Target, an antibiotic biosynthesis monooxygenase from an Anaerolineae bacterium: MIVIHVVVSIKPEYQAEFVSQEQKFMAAAQQMAGCRSFSLYKDVHQENTFAIYETWETSADFENYQQSDLFSQYRQSIGPMLMGEPTSNYYNAAPLTN
Starting nanobody, numbered sequentially along the chain: QVQLQESGGGLVQAGGSLRLSCAVSGSISSIIDMGWYRQAPGKQREFVASILATGSTLYRDSVKGRFTISRDNAKNTVYLQMNSLKPEDTAVYYCNALTRSSQPRFRVEDYWGQGTQVTVSS

Structure prediction before any mutation:
Amino acid sequence: MIVIHVVVSIKPEYQAEFVSQEQKFMAAAQQMAGCRSFSLYKDVHQENTFAIYETWETSADFENYQQSDLFSQYRQSIGPMLMGEPTSNYYNAAPLTN
Amino acid sequence: QVQLQESGGGLVQAGGSLRLSCAVSGSISSIIDMGWYRQAPGKQREFVASILATGSTLYRDSVKGRFTISRDNAKNTVYLQMNSLKPEDTAVYYCNALTRSSQPRFRVEDYWGQGTQVTVSS
């Protein structure tokens, strides 16, 4: 299982718009082959900071997503809202429970 | 590890046309998409157009129907045909390539050209 952890900092004037756009994007991304979860979290201690967690069944599923029109449209939509480069971390993981 | 070199900018009257070119070299097989961005003085860089390796194209709404992005794979060159130019199109235009690395896997990187000035007079 592939896990992606993305930390983004969003310009103060775009906070509400970012959340709205991200919710629409996540709904579409969850329909893609191999997407198991796609979630947005807000950092309660850092006012402009969000985390995005994604889980994908395979490396190929995630790579196909990265090459999709959906990914390209998302990147271009949120690009102006960012306060710098997102931090992305990638893991090959298995549950320790279940 | 791609290099991008823009050309074709200049001064044009409103209603005129320009064609921008972006020559690409280096690790071309790693490219996910290519595109054009622009930046006017005192403003943020903004998306203009992109073309995926598949040939799919995306446009900023304000340029749809006036601008056309295309690619010549034999020359490794991406073009932006800009028609019906308006004073608000005045900016430095940057070529962009988005690449995906195999080492480390999944890492996505943007590469930028140095920019070419487009000035549209009224």
All structures and effects described here are computed from modelled interfaces, and none has been measured by experiment.

Mutant 1: Phe106→Leu

Residue 106 lies in CDR3 of the nanobody. The starting design has no reliable modelled pose, so we cannot say what Phe106 touches on the target. What happens if this large aromatic side chain becomes a smaller, non-aromatic leucine?

The mutation is predicted to impair binding, and the working design stays as it is. Leu106 has no dependable pose either. With no trustworthy contacts before or after, the structures cannot explain the loss.

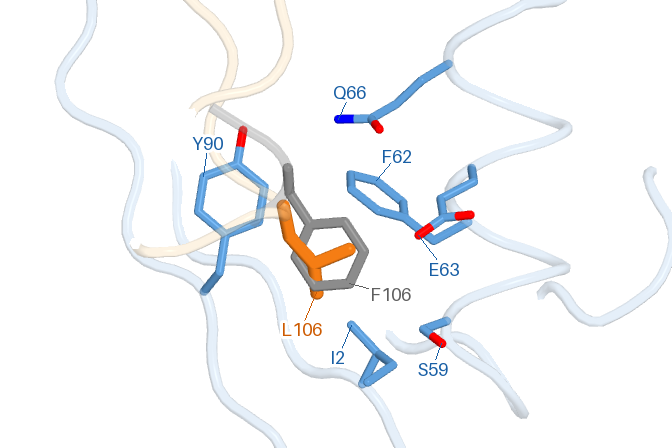
Phe106→Leu in CDR3, with the old side chain gray, the new one orange, and target residues Ile2, Ser59, Phe62, Glu63, Gln66 and Tyr90 blue. The close-ups each come from a single predicted structure, whose polar contacts are dashed; the text goes by what most predictions agree on, which may be fewer bonds.

Mutant 2: Asp33→Glu

Residue 33 is in CDR1. Aspartate and glutamate carry the same negative charge, but glutamate is one carbon longer. Asp33 has no reliable contacts to compare against, because the pose is still uncertain. Does the extra length matter?

The predicted effect is positive, and Glu33 enters the working design. The complex now has a pose that can be read with confidence. In it, Glu33 hydrogen-bonds to the target's Ser72 and forms a salt bridge with its Arg75, both on a helix. The negative charge plainly suits Arg75, and the longer side chain may help it reach, though the missing earlier pose leaves that as an inference.

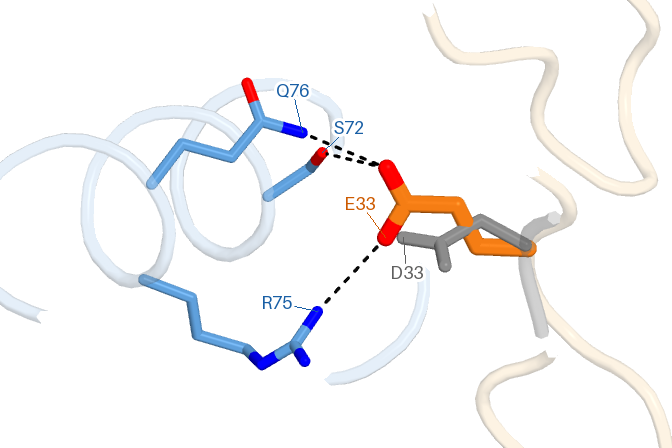
Asp33→Glu in CDR1, shown with target residues Ser72, Arg75 and Gln76.

Mutant 3: Leu58→Met + Leu98→Gln + Phe106→Val

Three binder residues change at once. Leu58, in CDR2, packs against the target's Gln73. Leu98, in CDR3, packs against Arg75. Phe106, also in CDR3, covers Ser59, Phe62, Glu63 and Tyr90, while its backbone hydrogen-bonds to Gln66. Can the interface absorb a different hydrophobic residue, a polar one and a smaller one together?

Binding is predicted to be strongly impaired, so none of the three is carried forward. The modelled pose is no longer reliable, and no new contacts can be named. The mutant swaps one hydrophobic side chain for a polar one and trims another, but it cannot show which mutation does the damage.

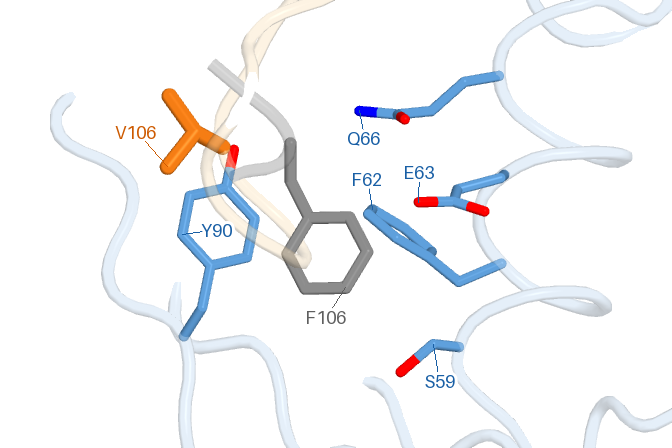
Phe106→Val laid onto the earlier design's pose, with target residues Ser59, Phe62, Glu63, Gln66 and Tyr90.

Mutant 4: Leu98→Gln

What does the change at position 98 do by itself? The working design still has Leu98 in CDR3, resting against the target's Arg75. Glutamine is somewhat longer, but its end is polar.

The predicted effect is strongly negative, and Leu98 stays. Again the pose cannot be trusted, so Gln98 has no contacts to report. This single mutation is enough to cause a large loss, which makes it a likely contributor to the failure of the triple mutant, though the other two changes remain unjudged. A probable reason is that a polar side chain replaces a hydrophobic one where packing is needed.

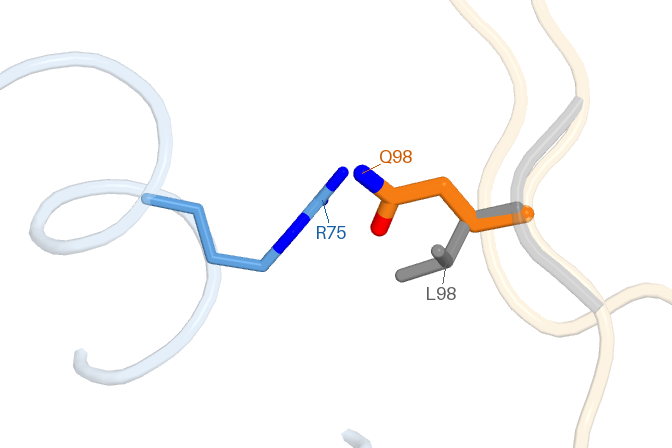
Leu98→Gln laid onto the earlier design's pose, with target residue Arg75.

Mutant 5: Arg107→Lys

Arg107, in CDR3, makes no lasting contact with the target. Lysine keeps the positive charge on a differently shaped side chain. Can a mutation matter at a residue that seems to do so little?

It is predicted to improve binding, and Lys107 joins the working design. The new side chain only grazes the target's Tyr90, on a strand. Elsewhere in CDR3, Arg105 gains a hydrogen bond to Ser59. These are small changes, and they account for the gain only in part. The charge is the same before and after, so charge alone is not the explanation.

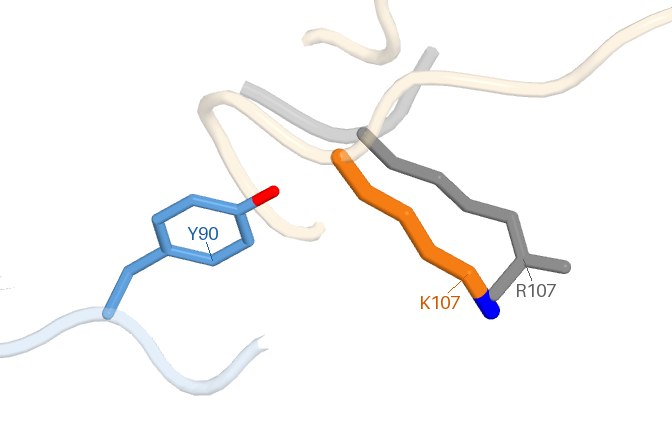
Arg107→Lys in CDR3, shown with target residue Tyr90.

Mutant 6: Leu98→Trp + Lys107→Phe

Now two CDR3 positions become aromatic. Leu98 packs against the target's Arg75, and Lys107 lightly touches Tyr90. Does more aromatic surface give the loop a better grip?

Binding is predicted to be strongly impaired, and the working design keeps Leu98 and Lys107. Neither Trp98 nor Phe107 has a dependable pose. One mutation enlarges a hydrophobic side chain and the other removes a positive charge, and this pair alone cannot tell us which one is at fault.

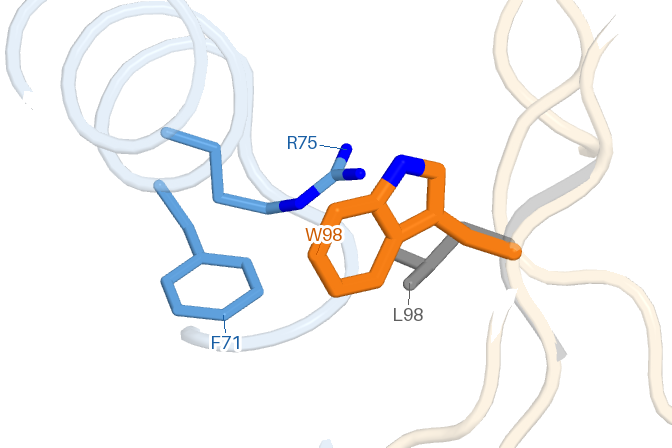
Leu98→Trp laid onto the earlier design's pose, with target residues Phe71 and Arg75.

Mutant 7: Leu98→Trp

What if tryptophan comes in at position 98 while Lys107 stays? The residue being replaced, Leu98, sits against the target's Arg75.

The predicted effect is positive, and Trp98 becomes part of the working design. Trp98 still packs on Arg75, now with a larger aromatic surface. Around it, Leu58 begins to pack on Gln76, and Arg100 trades its packing on Gln67 for a hydrogen bond to the same residue, while Arg105 loses its hydrogen bond to Ser59. A bigger hydrophobic surface over Arg75 may explain the gain. The comparison with the previous mutant is also instructive: with Trp98 present, Phe107 is what turns a gain into a large loss.

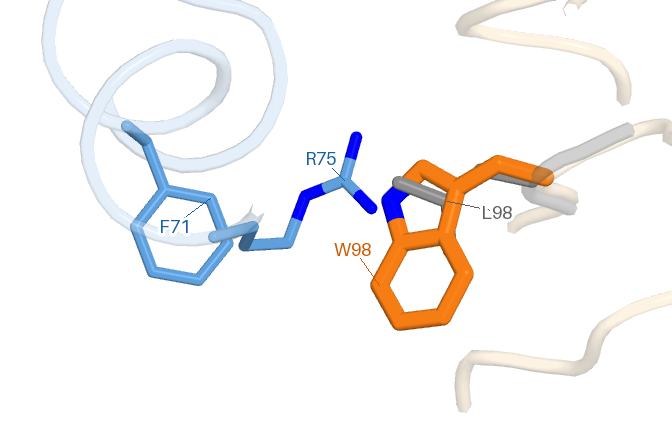
Leu98→Trp in CDR3, shown with target residues Phe71 and Arg75.

Mutant 8: Thr54→Ser

Thr54, in CDR2, has only a light contact with the target's Asp69. Serine keeps the hydroxyl group but drops a methyl. Is that methyl worth anything?

Hardly, it seems: binding is predicted to stay about the same, and the working design keeps Thr54. Ser54 makes no lasting contact with the target. The original contact is so slight that there is probably little to lose.

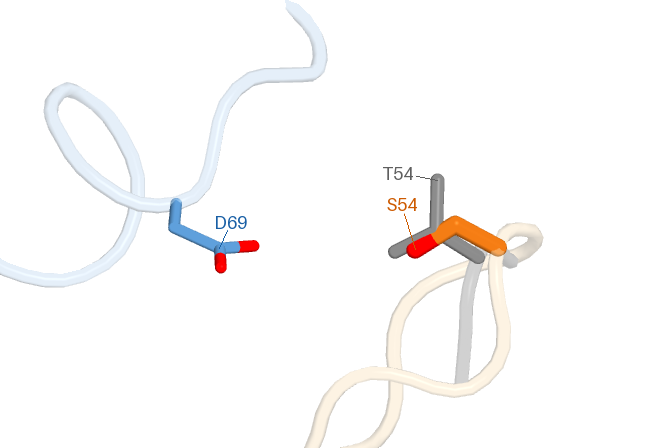
Thr54→Ser in CDR2, shown with target residue Asp69.

Mutant 9: Ile32→Leu

Ile32, in CDR1, packs against the target's Gln67. Leucine has the same atoms in a different branching pattern. Does the shape of the side chain count here?

The mutation is predicted to make almost no difference, and Ile32 remains. Leu32 packs on Gln67 just as its predecessor does. The two residues match in size and hydrophobic character, which likely explains the even result.

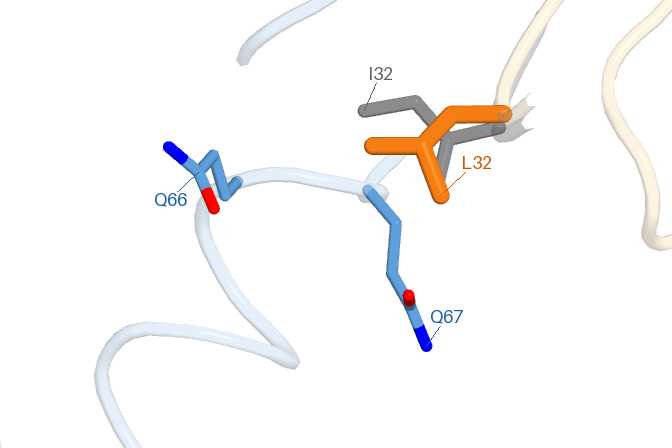
Ile32→Leu in CDR1, shown with target residues Gln66 and Gln67.

Mutant 10: Leu52→Asn

Leu52, in CDR2, packs against Asp69 and Ser72 of the target, both of them polar. Would a polar partner suit them better?

The mutation is predicted to impair binding, so Leu52 stays. Asn52 does form a hydrogen bond to Asp69, but the packing on Asp69 and Ser72 is gone. The likely lesson is that one new hydrogen bond does not repay the lost hydrophobic contact, even beside polar neighbors.

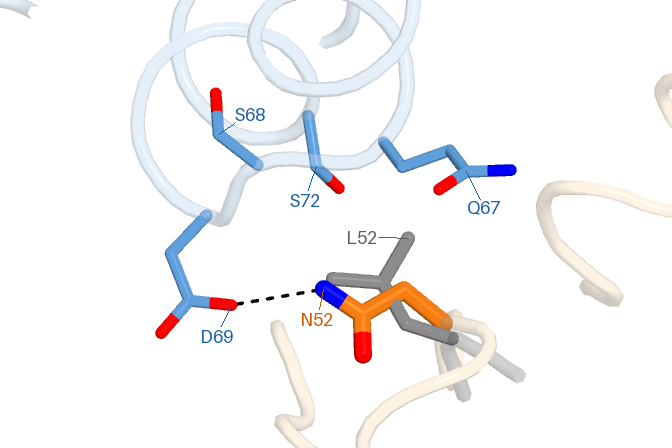
Leu52→Asn in CDR2, shown with target residues Gln67, Ser68, Asp69 and Ser72.

Mutant 11: Glu33→Leu

Glu33, in CDR1, hydrogen-bonds to the target's Ser72 and forms a salt bridge with Arg75. Can a hydrophobic side chain of moderate size take its place?

The predicted effect is strongly negative, and Glu33 is retained. The nanobody settles in a different pose, where Leu33 packs against Gln23 and Lys24 of the target instead. Leucine has no charge to pair with Arg75, and losing that salt bridge probably helps to undo the original arrangement.

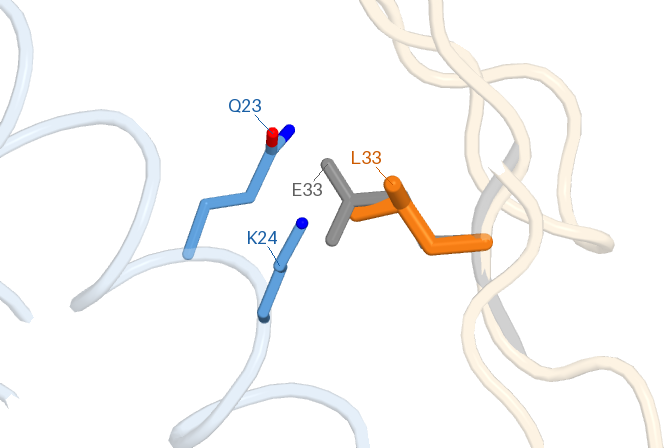
Glu33→Leu in CDR1, with the old binder laid onto the new pose, beside target residues Gln23 and Lys24.

Mutant 12: Leu52→Asp

Back in CDR2, Leu52 still packs on the target's Asp69 and Ser72. Aspartate is close to asparagine in size but carries a negative charge. How does the site respond to that charge?

Binding is predicted to be strongly impaired, a heavier loss than asparagine causes, and Leu52 stays once more. No reliable pose remains from which to read new contacts. Besides giving up hydrophobic packing, Asp52 would place a negative charge near the target's own negative Asp69, and repulsion between them is a reasonable suspect.

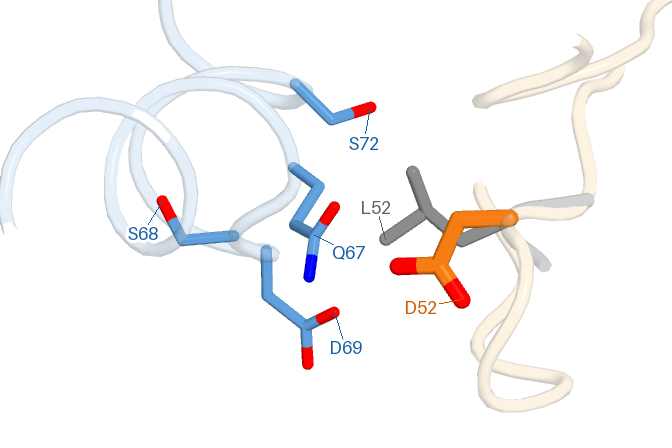
Leu52→Asp laid onto the earlier design's pose, with target residues Gln67, Ser68, Asp69 and Ser72.

Mutant 13: Met34→Val + Val108→Leu

Met34, in CDR1, has no lasting contact with the target. Val108, in CDR3, only brushes Gln66. What follows when the first side chain shrinks and the second grows?

The pair is predicted to improve binding, and both mutations enter the working design. Leu108 now packs on the target's Gln66 and Phe71, while Val34 still makes no steady contact. There are losses too: the hydrogen bonds from Tyr37 to Gln76 and from Gln44 to Lys11, and the packing of Leu58 on Gln76. The larger hydrophobic side chain at 108 offers a plausible reason for the gain, but the pair does not separate its effect from that of Val34.

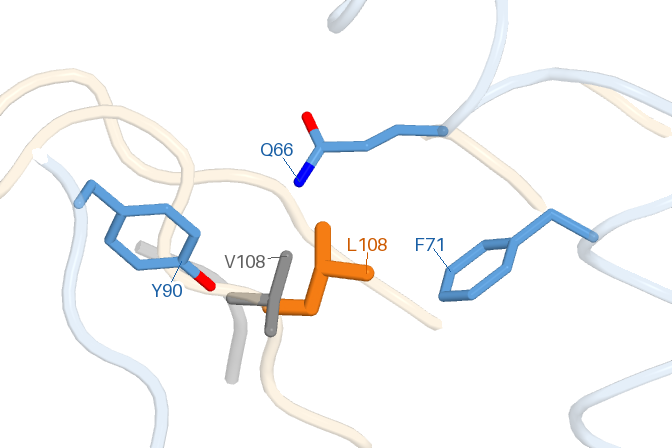
Val108→Leu in CDR3, shown with target residues Gln66, Phe71 and Tyr90.

Mutant 14: Trp98→Leu + Pro104→Asn + Phe106→Leu

All three positions are in CDR3. Trp98 packs on the target's Arg75, and Pro104 makes no lasting contact. Phe106 packs on Ser59, Phe62, Glu63 and Tyr90, with a backbone hydrogen bond to Gln66. Can the loop give up two aromatic side chains and a proline at once?

The combination is predicted to improve binding, and all three mutations are carried forward. Leu98 packs on Arg75, and Asn104 lightly touches Tyr90. Leu106 gives up Ser59 but keeps Phe62, Glu63, Tyr90 and the backbone hydrogen bond to Gln66. In addition, Tyr37 regains its hydrogen bond to Gln76, Leu58 packs on Ser72, and Lys107 packs on Tyr90. Smaller side chains may let the loop fit more closely, but no single mutation can be credited. Phe106→Leu alone has a negative predicted effect in the starting design, so the surroundings evidently matter.

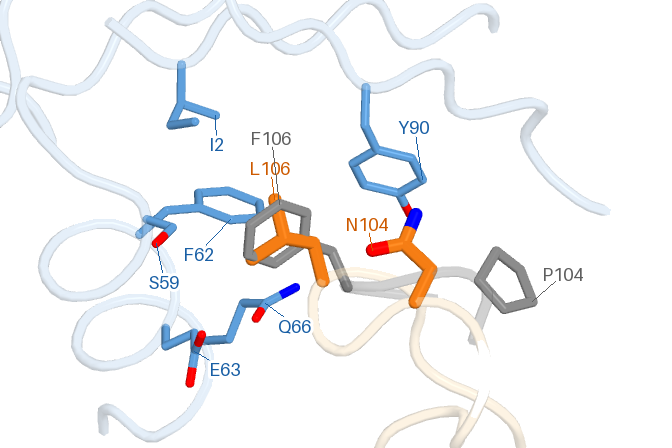
Phe106→Leu and Pro104→Asn in CDR3, shown with target residues Ile2, Ser59, Phe62, Glu63, Gln66 and Tyr90.

Mutant 15: Leu108→Val

How much does Leu108 contribute by itself? In the working design it packs on the target's Gln66 and Phe71. Valine is also hydrophobic, but one carbon shorter.

The mutation is predicted to impair binding, and Leu108 stays. Val108 just grazes Gln66 and no longer reaches Phe71. Tyr37 loses its hydrogen bond to Gln76, and Leu52 and Leu58 shift their packing from Ser72 to Ser68 and Asp69 respectively. The smaller side chain probably fills the space near Phe71 less well. Here the effect of position 108 is isolated, and it favors leucine.

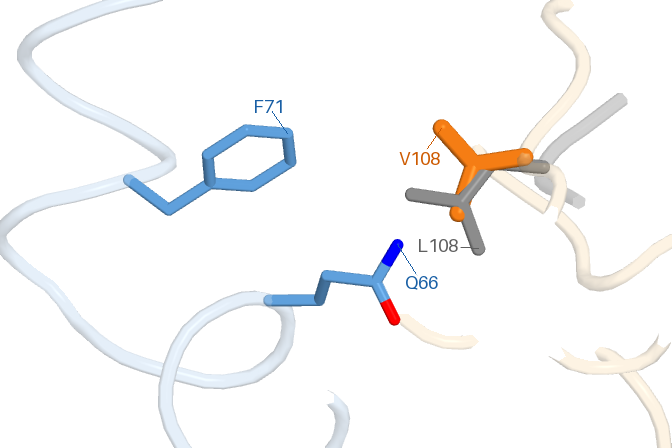
Leu108→Val in CDR3, shown with target residues Gln66 and Phe71.

Mutant 16: Leu98→Gly

Leu98 packs on the target's Arg75. Glycine has no side chain beyond a hydrogen atom. Does the loop need anything at this position?

It appears so, since the predicted effect is strongly negative and Leu98 is kept. Gly98 makes no lasting contact with the target. The simplest reading is that the hydrophobic cover over Arg75 disappears with the side chain.

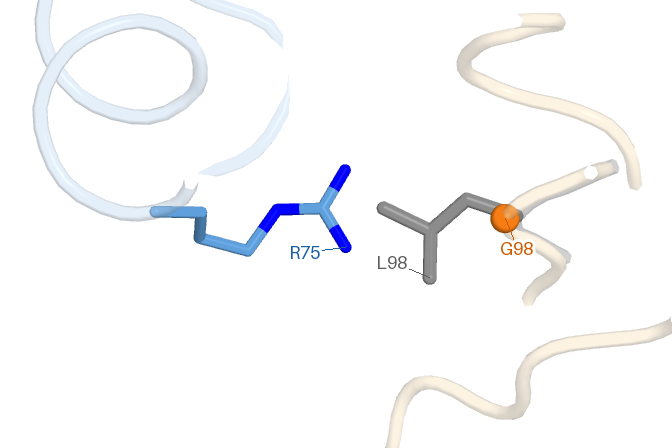
Leu98→Gly in CDR3, shown with target residue Arg75.

What the target favors

The best design overall is the one that emerges from Trp98→Leu + Pro104→Asn + Phe106→Leu, and it is predicted to bind far better than the starting nanobody. It differs from the start by Asp33→Glu, Met34→Val, Pro104→Asn, Phe106→Leu, Arg107→Lys and Val108→Leu. Position 98 is back to its original leucine.

Final design: QVQLQESGGGLVQAGGSLRLSCAVSGSISSIIEVGWYRQAPGKQREFVASILATGSTLYRDSVKGRFTISRDNAKNTVYLQMNSLKPEDTAVYYCNALTRSSQNRLKLEDYWGQGTQVTVSS

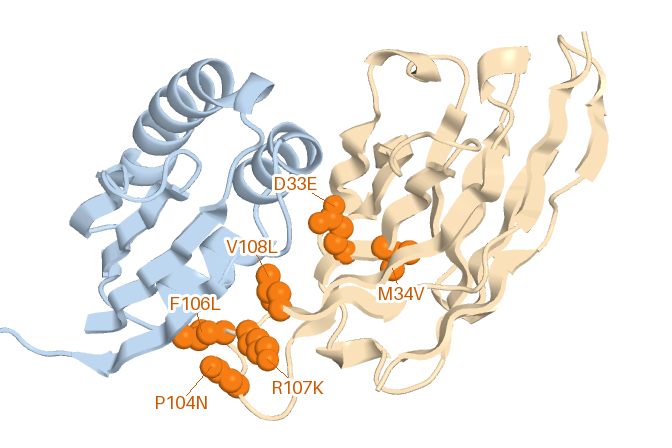
The whole final complex, with the target pale blue, the nanobody pale orange, and the side chains that differ from the start as orange spheres.

The predictions favor a binder that joins hydrophobic packing to well-placed charges along the target's helices. Arg75 is a central anchor. It calls for an acid at position 33, where glutamate does well and leucine does not, and for a hydrophobic side chain at 98. Leucine and tryptophan both serve there, while glutamine and glycine are costly. Asp110 also pairs with Arg75 in the final model, though no mutant tests it.

Position 52 wants a hydrophobic side chain against Ser72. Asparagine weakens the predicted binding, and aspartate, close to the target's Asp69, weakens it more. Position 108 favors leucine over valine, to pack on Gln66 and Phe71. At 32, isoleucine and leucine are interchangeable against Gln67, and at 54 the choice between threonine and serine hardly matters.

Position 106 should stay hydrophobic, facing Phe62, Glu63 and Tyr90, but the best size seems to depend on the rest of the loop. At 107, lysine is preferred to arginine, and phenylalanine is best avoided, at least beside Trp98. Near Glu63, positive side chains look suitable: Arg105 forms a salt bridge with it, and Arg100 bonds to its backbone and to Gln66 and Gln67. Those two roles are read from the final model alone, and the separate contributions of Val34 and Asn104 remain unknown.